# Side-chain swaps in a minibinder against a carboxymuconolactone decarboxylase-like protein

The target was a carboxymuconolactone decarboxylase-like domain-containing protein.

Target sequence: MKQRLQFFAKALEIMKGVSALNKAVDECGLEVSLLHLIKLRASQINGCSYCVEMHSREAGRDGETEQRLYLVSAWKESPLFSERERAAFAWTEAVTKIADHGVSDELYARTLEHFSEEELVKLSVAIGMINTWNRLCVPFHALHPMPSAKAA

Starting binder sequence: GVKALAEEIQEAYLDSFKEVKALRSSGKVSREDVELFIDWLIRRYIDYYPDVRTPENIQRAFNALMEFLLSL

Here is the predicted structure of the unmutated complex.
């Protein structure tokens, strides 16, 4: 499989804006572990192999356990996630699939039990950011790294 | 190592490097934009090459990729 369109190179100027927002999200003050988890979850929902590889690897680099990473796609059925993490996953799923189900008043109220209003805006922008990457990588067939044995 | 990281990026992103070279030659992107592109690629691959995660080796990788771009 070959990348369909070299989107980063083809439109460097607009990608500079995408990169700047990505940096602002990473520095917004939400927990780094939480950002990794929601980026991984959104990427799974959108079927973005590039982003699933990236965010699971970066989470592991930053101390996330393999067991928790394996269970992100089934977070509802696992006791390994805190109530704050579970609220973030639910928000991530609803916002990622926003056209399918909207976002209920009940979900909004439950999410505010675990996130301040300011934090919820940050979380929502972070979800938009990862969805933006998914919407570039999937249509244009971005390829995750595949290091060979000779690279070691 | 630095050579392995650079060669893998060069092989995987040859078409992207050609595009960036064309944009730079036509004046459509700045040197800073080219550097952003190269930095983005190094950050994408660096976790697979932990020995490269020093300031010296990152600079060596950057220089190798910039040299590759200019050679196209």
């Amino acid at each position: 499989m070959k990348q369909r369109l070299q989107f980063f190179a083809k439109a460097l100027e607009i990608m500079k804006g995408v990169s700047a927002l990505n940096k602002a999200v990473d520095e917004c003050g939400l927990e780094v572990s939480l950002l990794h988890l929601i980026k991984l979850r959104a990427s799974q929902i959108n079927g973005c192999s590039y982003c699933v590889e990236m965010h699971s690897r970066e989470a592991g680099r930053d101390g996330e356990t393999e067991q928790r990473l394996y269970l992100v796609s089934a977070w509802k059925e696992s006791p390994l996630f805190s109530e704050r993490e579970r609220a973030a996953f639910a928000w991530t799923e609803a916002v990622t699939k926003i056209a399918d189900h909207g976002v209920s008043d009940e979900l909004y109220a439950r999410t505010l039990e675990h996130f301040s209003e300011e934090e919820l805006v940050k979380l929502s922008v972070a979800i938009g950011m990862i969805n933006t990457w998914n919407r570039l990588c999937v249509p244009f067939h971005a390829l995750h790294p595949m290091p060979s044995a000779k690279a070691a | 190592g630095v050579k392995a990281l650079a060669e893998e990026i060069q092989e995987a992103y040859l078409d992207s490097f050609k595009e960036v070279k064309a944009l730079r030659s036509s004046g459509k992107v700045s040197r800073e934009d080219v550097e952003l592109f190269i930095d983005w690629l190094i950050r994408r691959y660096i976790d697979y090459y932990p020995d490269v995660r020093t300031p010296e080796n990152i600079q060596r990788a950057f220089n190798a990729l910039m040299e590759f771009l200019l050679s196209l």

Every structure and binding outcome reported here was computed, not measured.

## Step 1: L36A

Leu36, in the binder's second helix, rested against target Lys16 and was shortened to alanine. Predicted binding was reduced, so the starting design remained the template, meaning the best design so far, on which each step was built. Ala36 made no lasting contact, although binder Phe37 now met target Phe8. In this setting, leucine's reach to Lys16 appeared useful.

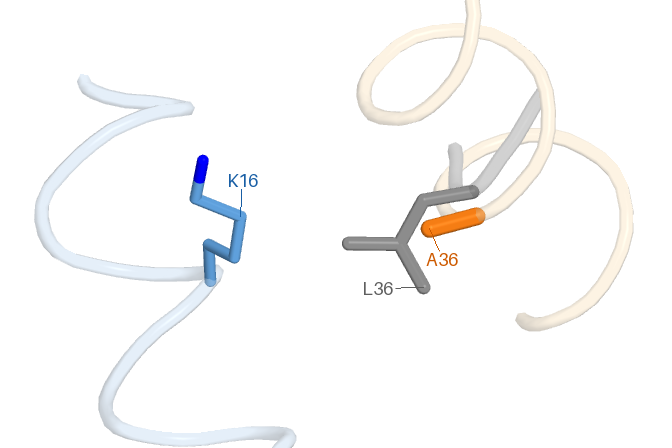
L36A beside target Lys16, with the old side chain in gray, the new one in orange and the target in blue. The close-ups each come from a single predicted structure, whose polar contacts are dashed; a bond that most other predictions lack is treated as absent in the text.

## Step 2: R24F

Arg24, in the binder's first helix, had no stable contact with the target and was swapped for phenylalanine. Predicted binding was essentially unchanged, and the swap was not kept. The ring found no partner either, suggesting that this position lay too far from the target to matter much.

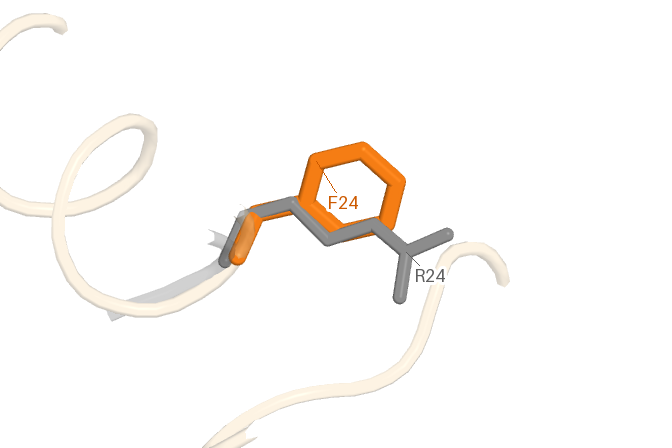
R24F, with no target residue near enough to be drawn.

## Step 3: L36K

Lysine replaced binder Leu36, the neighbor of target Lys16. The variant was predicted to bind more weakly than the template. Lys36 did not settle against the target, plausibly because a positive side chain made a poor partner for another lysine.

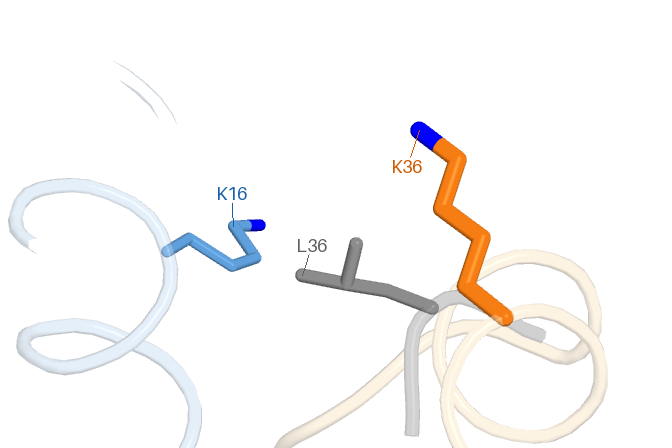
L36K next to target Lys16.

## Step 4: D39K + R44M

In the second helix, binder Asp39, which had no regular target partner, became lysine, and Arg44 became methionine. The arginine had packed against target Tyr50, Met54 and Pro145, hydrogen-bonded to Tyr50 and formed a salt bridge with Glu53, while lying near the like-charged Arg57.

The pair left predicted binding about the same, and the template was retained. Met44 packed against target Tyr50 and made a backbone hydrogen bond to Arg57, while binder Arg43 picked up target Met54 and Glu58. These gains, with less charge repulsion, may have offset the lost polar bonds.

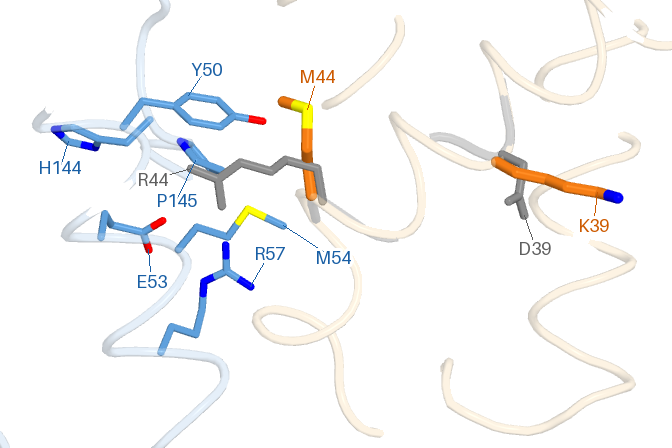
D39K + R44M with target Tyr50, Glu53, Met54, Arg57 and Pro145.

## Step 5: E32W + L36Q

Binder Glu32, a second-helix residue without a firm contact, became tryptophan, and Leu36, against target Lys16, became glutamine. Predicted binding was reduced. Neither new side chain engaged the target. The swaps were not separated, but glutamine lost the Lys16 contact just as alanine and lysine had, pointing to a shared cause on this template.

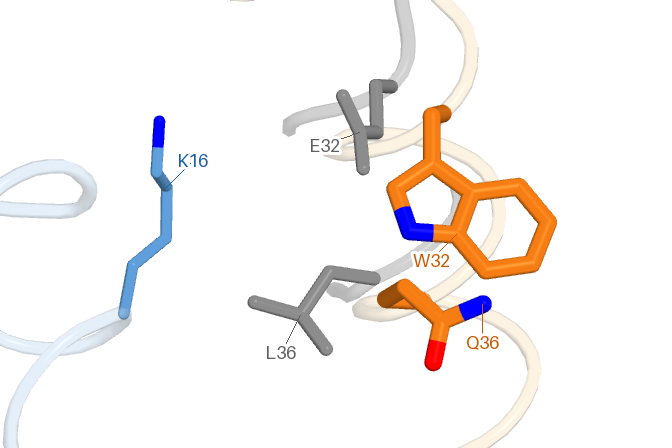
E32W + L36Q with target Lys16.

## Step 6: W40F + Y48T

Two aromatic residues of the binder's second helix were made smaller. Trp40 had leaned on target Phe8, and Tyr48 had hydrogen-bonded to target Glu53 while packing against it, Arg57, Pro145 and Pro147. This variant was predicted to bind far more weakly. It could not be placed reliably on the target, so its contacts were unknown. Lost aromatic surface was a likely cause, though neither swap could be singled out.

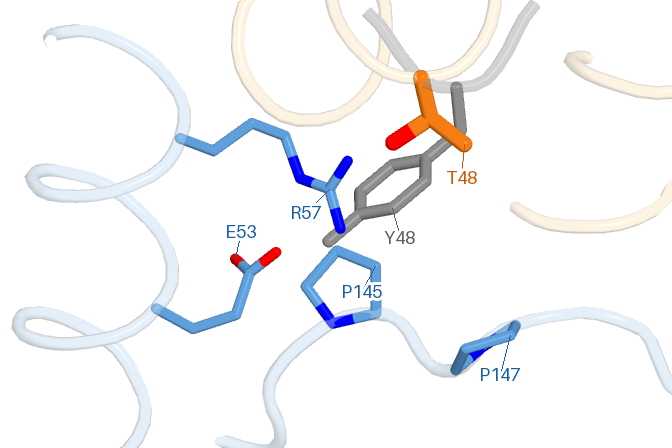
Y48T among target Glu53, Arg57, Pro145 and Pro147.

## Step 7: E8F

Phenylalanine took the place of binder Glu8, a first-helix residue lying against target Pro147. Predicted binding was reduced, and the model gave no dependable bound arrangement. Aromatic rings often stack well on proline, but there were no contacts to show why this one did not help.

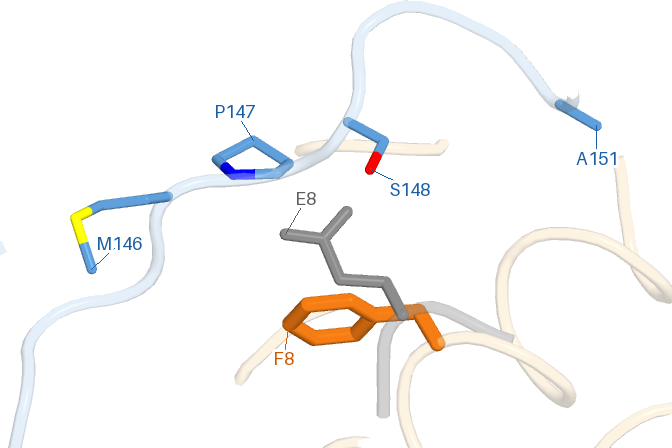
E8F near target Met146, Pro147, Ser148 and Ala151.

## Step 8: W40F + D47Q

Binder Trp40, beside target Phe8, again became phenylalanine, this time with glutamine replacing Asp47 on the same helix. The aspartate had formed salt bridges with target Arg57 and Arg61, close to the like-charged Glu58. Weaker binding was predicted, and the binder's placement was uncertain. The smaller ring, the missing negative charge or both could have been responsible.

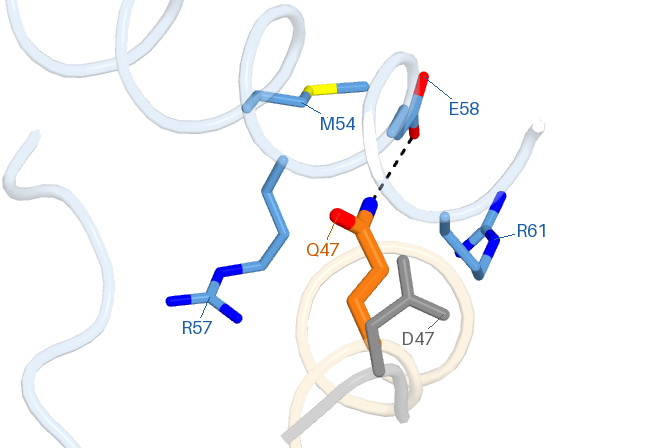
D47Q with target Met54, Arg57, Glu58 and Arg61.

## Step 9: Y13A

Tyr13, in the binder's first helix, only grazed target Gln3, Tyr50 and Leu143, and was cut back to alanine. There was no appreciable change in predicted binding, and the template stood. Ala13 held no contact with the target, so the ring's glancing contacts had probably contributed little.

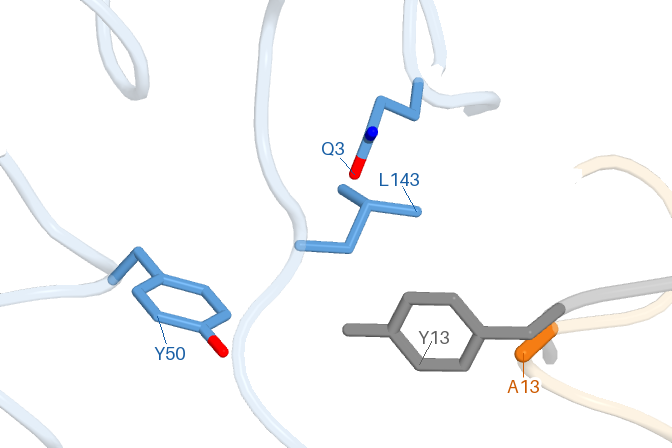
Y13A with target Gln3, Tyr50 and Leu143.

## Step 10: S16H + V20Y

Two small residues of the binder's first helix were enlarged. Ser16 had hydrogen-bonded to target Gln6, and Val20 had fitted against target Ala9 and Leu12. Predicted binding was reduced.

His16 still touched Gln6 but lacked the hydrogen bond, and Tyr20 reached only Ala9. The second helix also lost its packing on target Lys16 and Phe8 and its salt bridge to Arg57, suggesting that the added bulk disturbed the binder's seating.

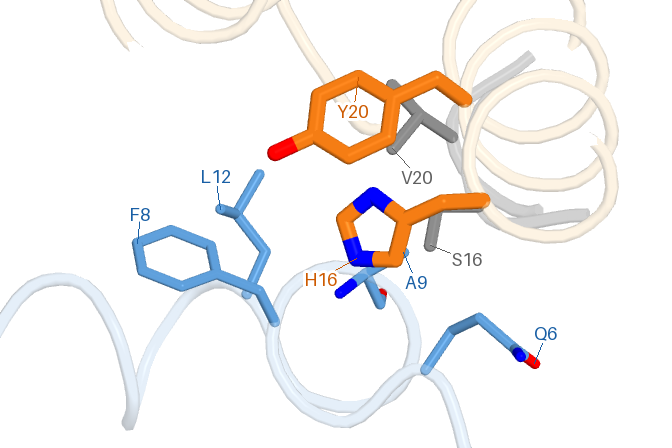
S16H + V20Y facing target Gln6, Phe8, Ala9 and Leu12.

## Step 11: E19R + Y45A

Binder Glu19, in the first helix, touched target Ala9 and formed a salt bridge with Lys10; it became arginine. Binder Tyr45, in the second helix, lay on target Pro145; it became alanine. Predicted binding was greatly reduced, and no trustworthy complex emerged. Reversing the charge beside Lys10 and removing the ring from Pro145 were both plausible causes.

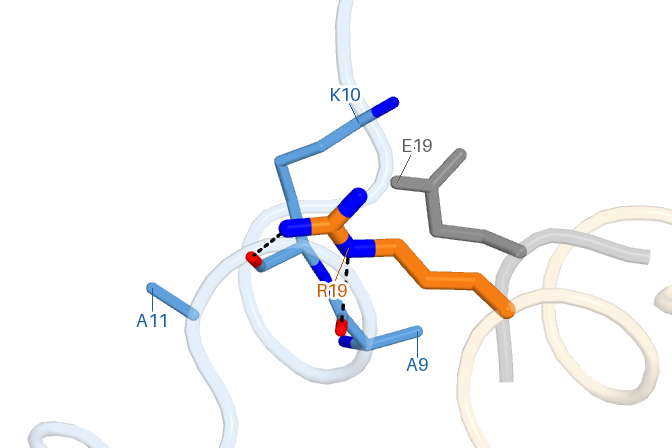
E19R beside target Ala9, Lys10 and Ala11.

## Step 12: E8D + D47V

Binder Glu8, against target Pro147, was shortened to aspartate, and Asp47, paired with target Arg57 and Arg61, became valine. The result was predicted to bind more weakly, with no well-defined position on the target. As in step 8, losing the charge at position 47 may have been costly, but a second swap again obscured the cause.

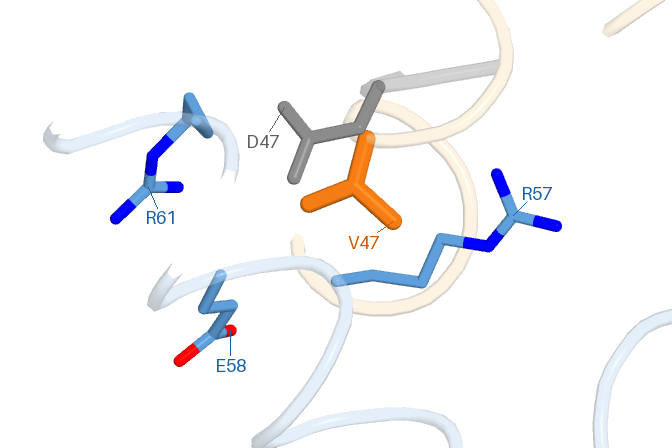
D47V with target Arg57, Glu58 and Arg61.

## Step 13: D33A + L36A

Two second-helix residues of the binder that faced target Lys16 became alanine: Asp33, which formed a salt bridge with it, and Leu36, which packed against it. Predicted binding was greatly improved, and this variant became the template.

Ala33 nestled against target Leu12, Glu13 and Lys16, and Ala36 met target Phe8. In the preceding loop, binder Ser30 gained hydrogen bonds to target Glu13 and Lys16. Because L36A alone had been unfavorable, D33A evidently made the difference, although whether it needed Ala36 was untested. A small, uncharged residue at position 33 probably let the helix approach Leu12 and the acidic Glu13 more closely.

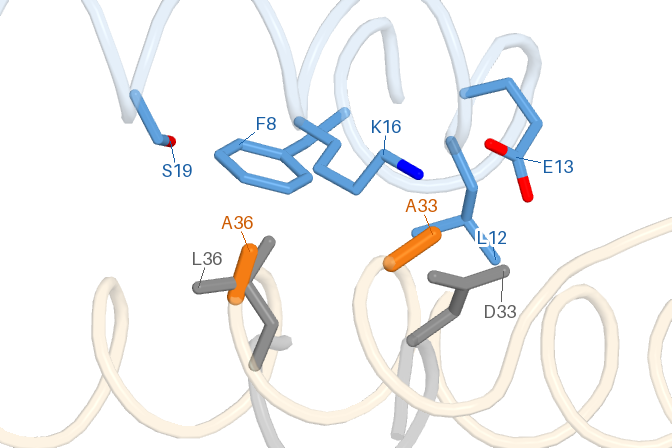
D33A + L36A with target Phe8, Leu12, Glu13, Lys16 and Ser19.

## Step 14: D47Y + Y48W

In the new template, binder Asp47 formed salt bridges with target Arg57 and Arg61, while Tyr48 hydrogen-bonded to target Glu53 and packed against Arg57, Pro145 and Pro147. They became tyrosine and tryptophan, respectively. Predicted binding was reduced.

Tyr47 lay along target Arg57, Glu58 and Arg61 without salt bridges, and Trp48 kept Arg57 and Pro147 but lost Glu53 and Pro145. Larger rings apparently could not make up for the polar bonds they displaced.

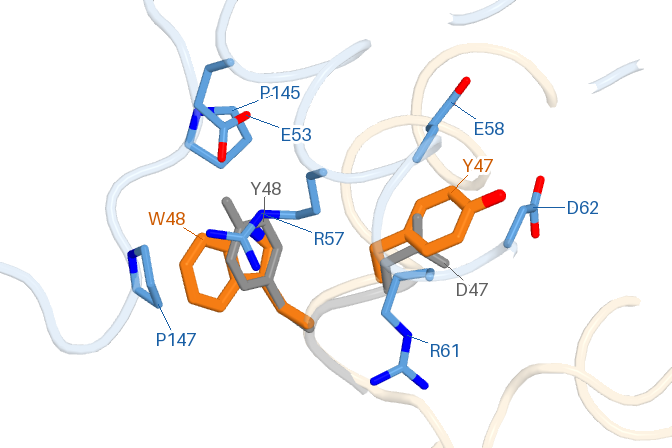
D47Y + Y48W with target Glu53, Arg57, Glu58, Arg61, Pro145 and Pro147.

## Step 15: E32A + Y48E

Binder Glu32, which just brushed target Lys16, became alanine, and Tyr48, set among target Glu53, Arg57, Pro145 and Pro147, became glutamate. The variant was predicted to bind more weakly. Ala32 still only brushed Lys16, whereas Glu48 gave up the tyrosine's partners and touched target Lys150 instead. Position 48 thus seemed the likelier cause, though it was not tested alone.

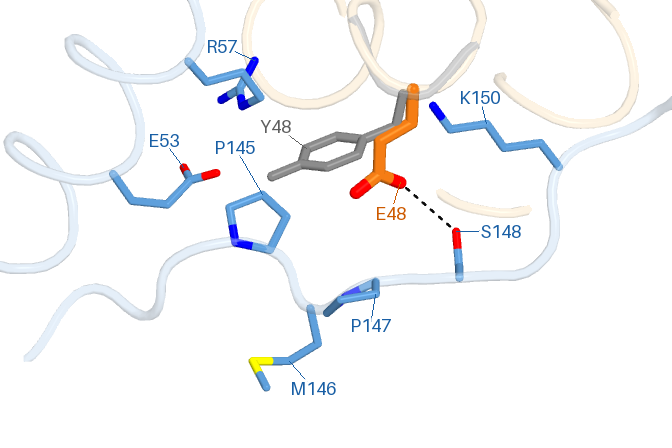
Y48E with target Glu53, Arg57, Pro145, Pro147 and Lys150.

## Step 16: A33Y + Y49Q

Binder Ala33, tucked against target Leu12, Glu13 and Lys16, became tyrosine. Binder Tyr49, a loop residue with no persistent contact in this template, became glutamine. Predicted binding was sharply reduced, and the binder could not be positioned with confidence. A large ring may not have fitted the space around position 33, though an effect of Y49Q could not be excluded.

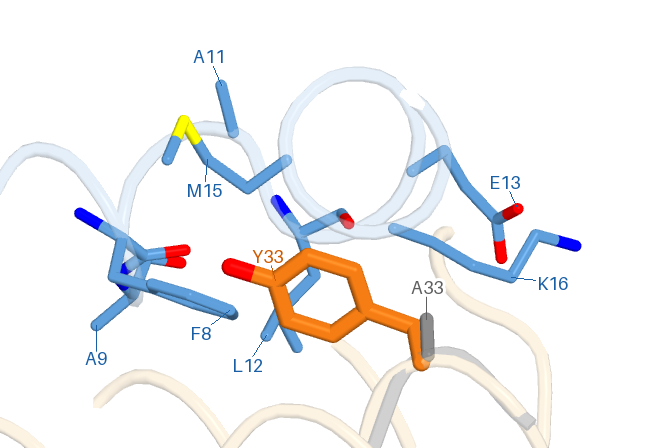
A33Y, laid onto the earlier design's pose, with target Phe8, Leu12, Glu13 and Lys16.

## Step 17: F37E

Phe37, in the binder's second helix, packed against target Phe8 and Leu12 and was swapped for glutamate. Much weaker binding was predicted. The binder shifted, with Glu37 touching target Gln6 and Phe8 and hydrogen-bonding to the backbone of Ala9. Despite some new contacts elsewhere, binder Glu19 lost target Lys10, and binder Val20 lost target Leu12. This hydrophobic patch probably could not accommodate a charge.

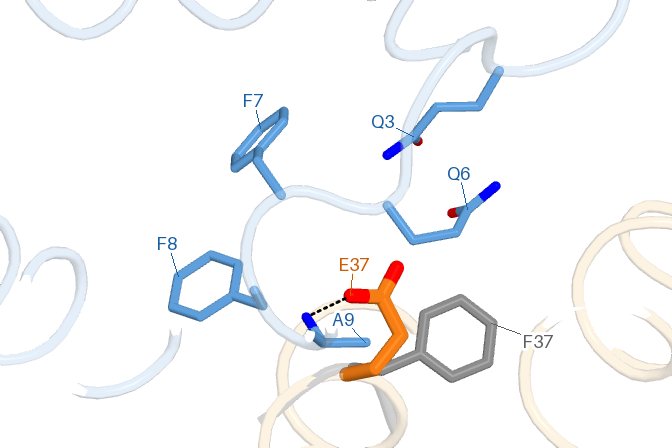
F37E, with the old binder laid onto the new pose, near target Gln6, Phe7, Phe8 and Ala9.

## Step 18: R44M

Methionine replaced binder Arg44, which had polar bonds to target Tyr50 and Glu53, packed against Tyr50, Met54 and Pro145, and sat near the positive Arg57. The variant was predicted to bind more tightly and became the template.

Met44 retained the packing on target Tyr50 and Pro145 and a backbone hydrogen bond to Arg57. A neutral side chain likely filled the site without repelling that arginine. The same swap had brought no net gain in step 4, perhaps because of D39K or the different template.

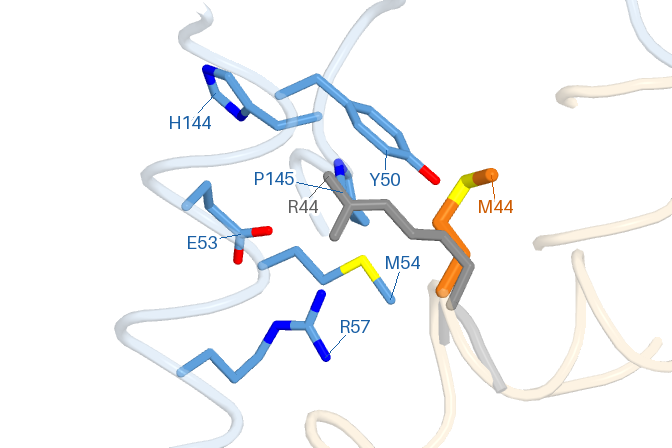
R44M among target Tyr50, Glu53, Met54, Arg57, His144 and Pro145.

## Final design: D33A + L36A + R44M

The best design carried these three swaps and was predicted to bind far more tightly than the start, with a confidently modelled interface.

Final binder sequence: GVKALAEEIQEAYLDSFKEVKALRSSGKVSREAVEAFIDWLIRMYIDYYPDVRTPENIQRAFNALMEFLLSL

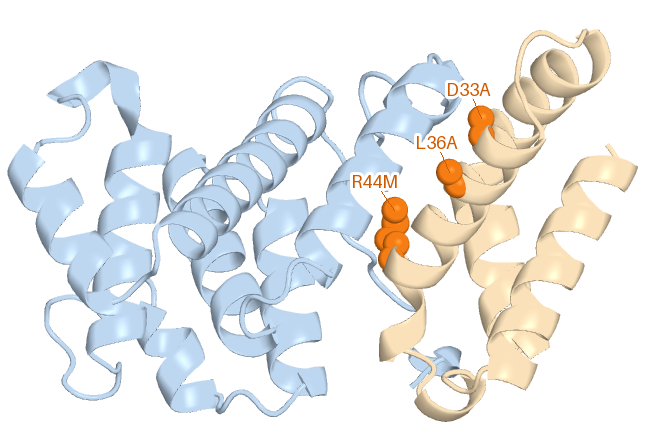
The final complex, with the target in pale blue, the binder in pale orange and side chains that differ from the start as orange spheres.

## What the predictions favored

The binder's second helix carried most of the modelled interface. Against target Phe8, Leu12, Glu13 and Lys16, the predictions favored small alanines at binder positions 33 and 36 together, beside a hydrophobic Phe37. Binder Trp40 extended this packing to target Phe7 and Trp133.

Farther along, they favored neutral methionine at position 44 in the alanine-bearing template, an acidic residue at 47 for target Arg57 and Arg61, and tyrosine at 48, with its ring on target Pro145 and Pro147 and a hydrogen bond to Glu53. Binder Ser16, Glu19, Val20 and Tyr45 also appeared worth keeping, although they, like positions 40, 47 and 48, were changed only in paired swaps. Binder Ser30 and Arg43 added polar bonds but were never varied.

The predictions argued against a negative charge at binder position 37, phenylalanine at 8, and replacing Leu36 while Asp33 remained. Less directly, they disfavored bulk at 16, 20 and 33, a positive charge at 19, and loss of the acid at 47 or the tyrosine at 48.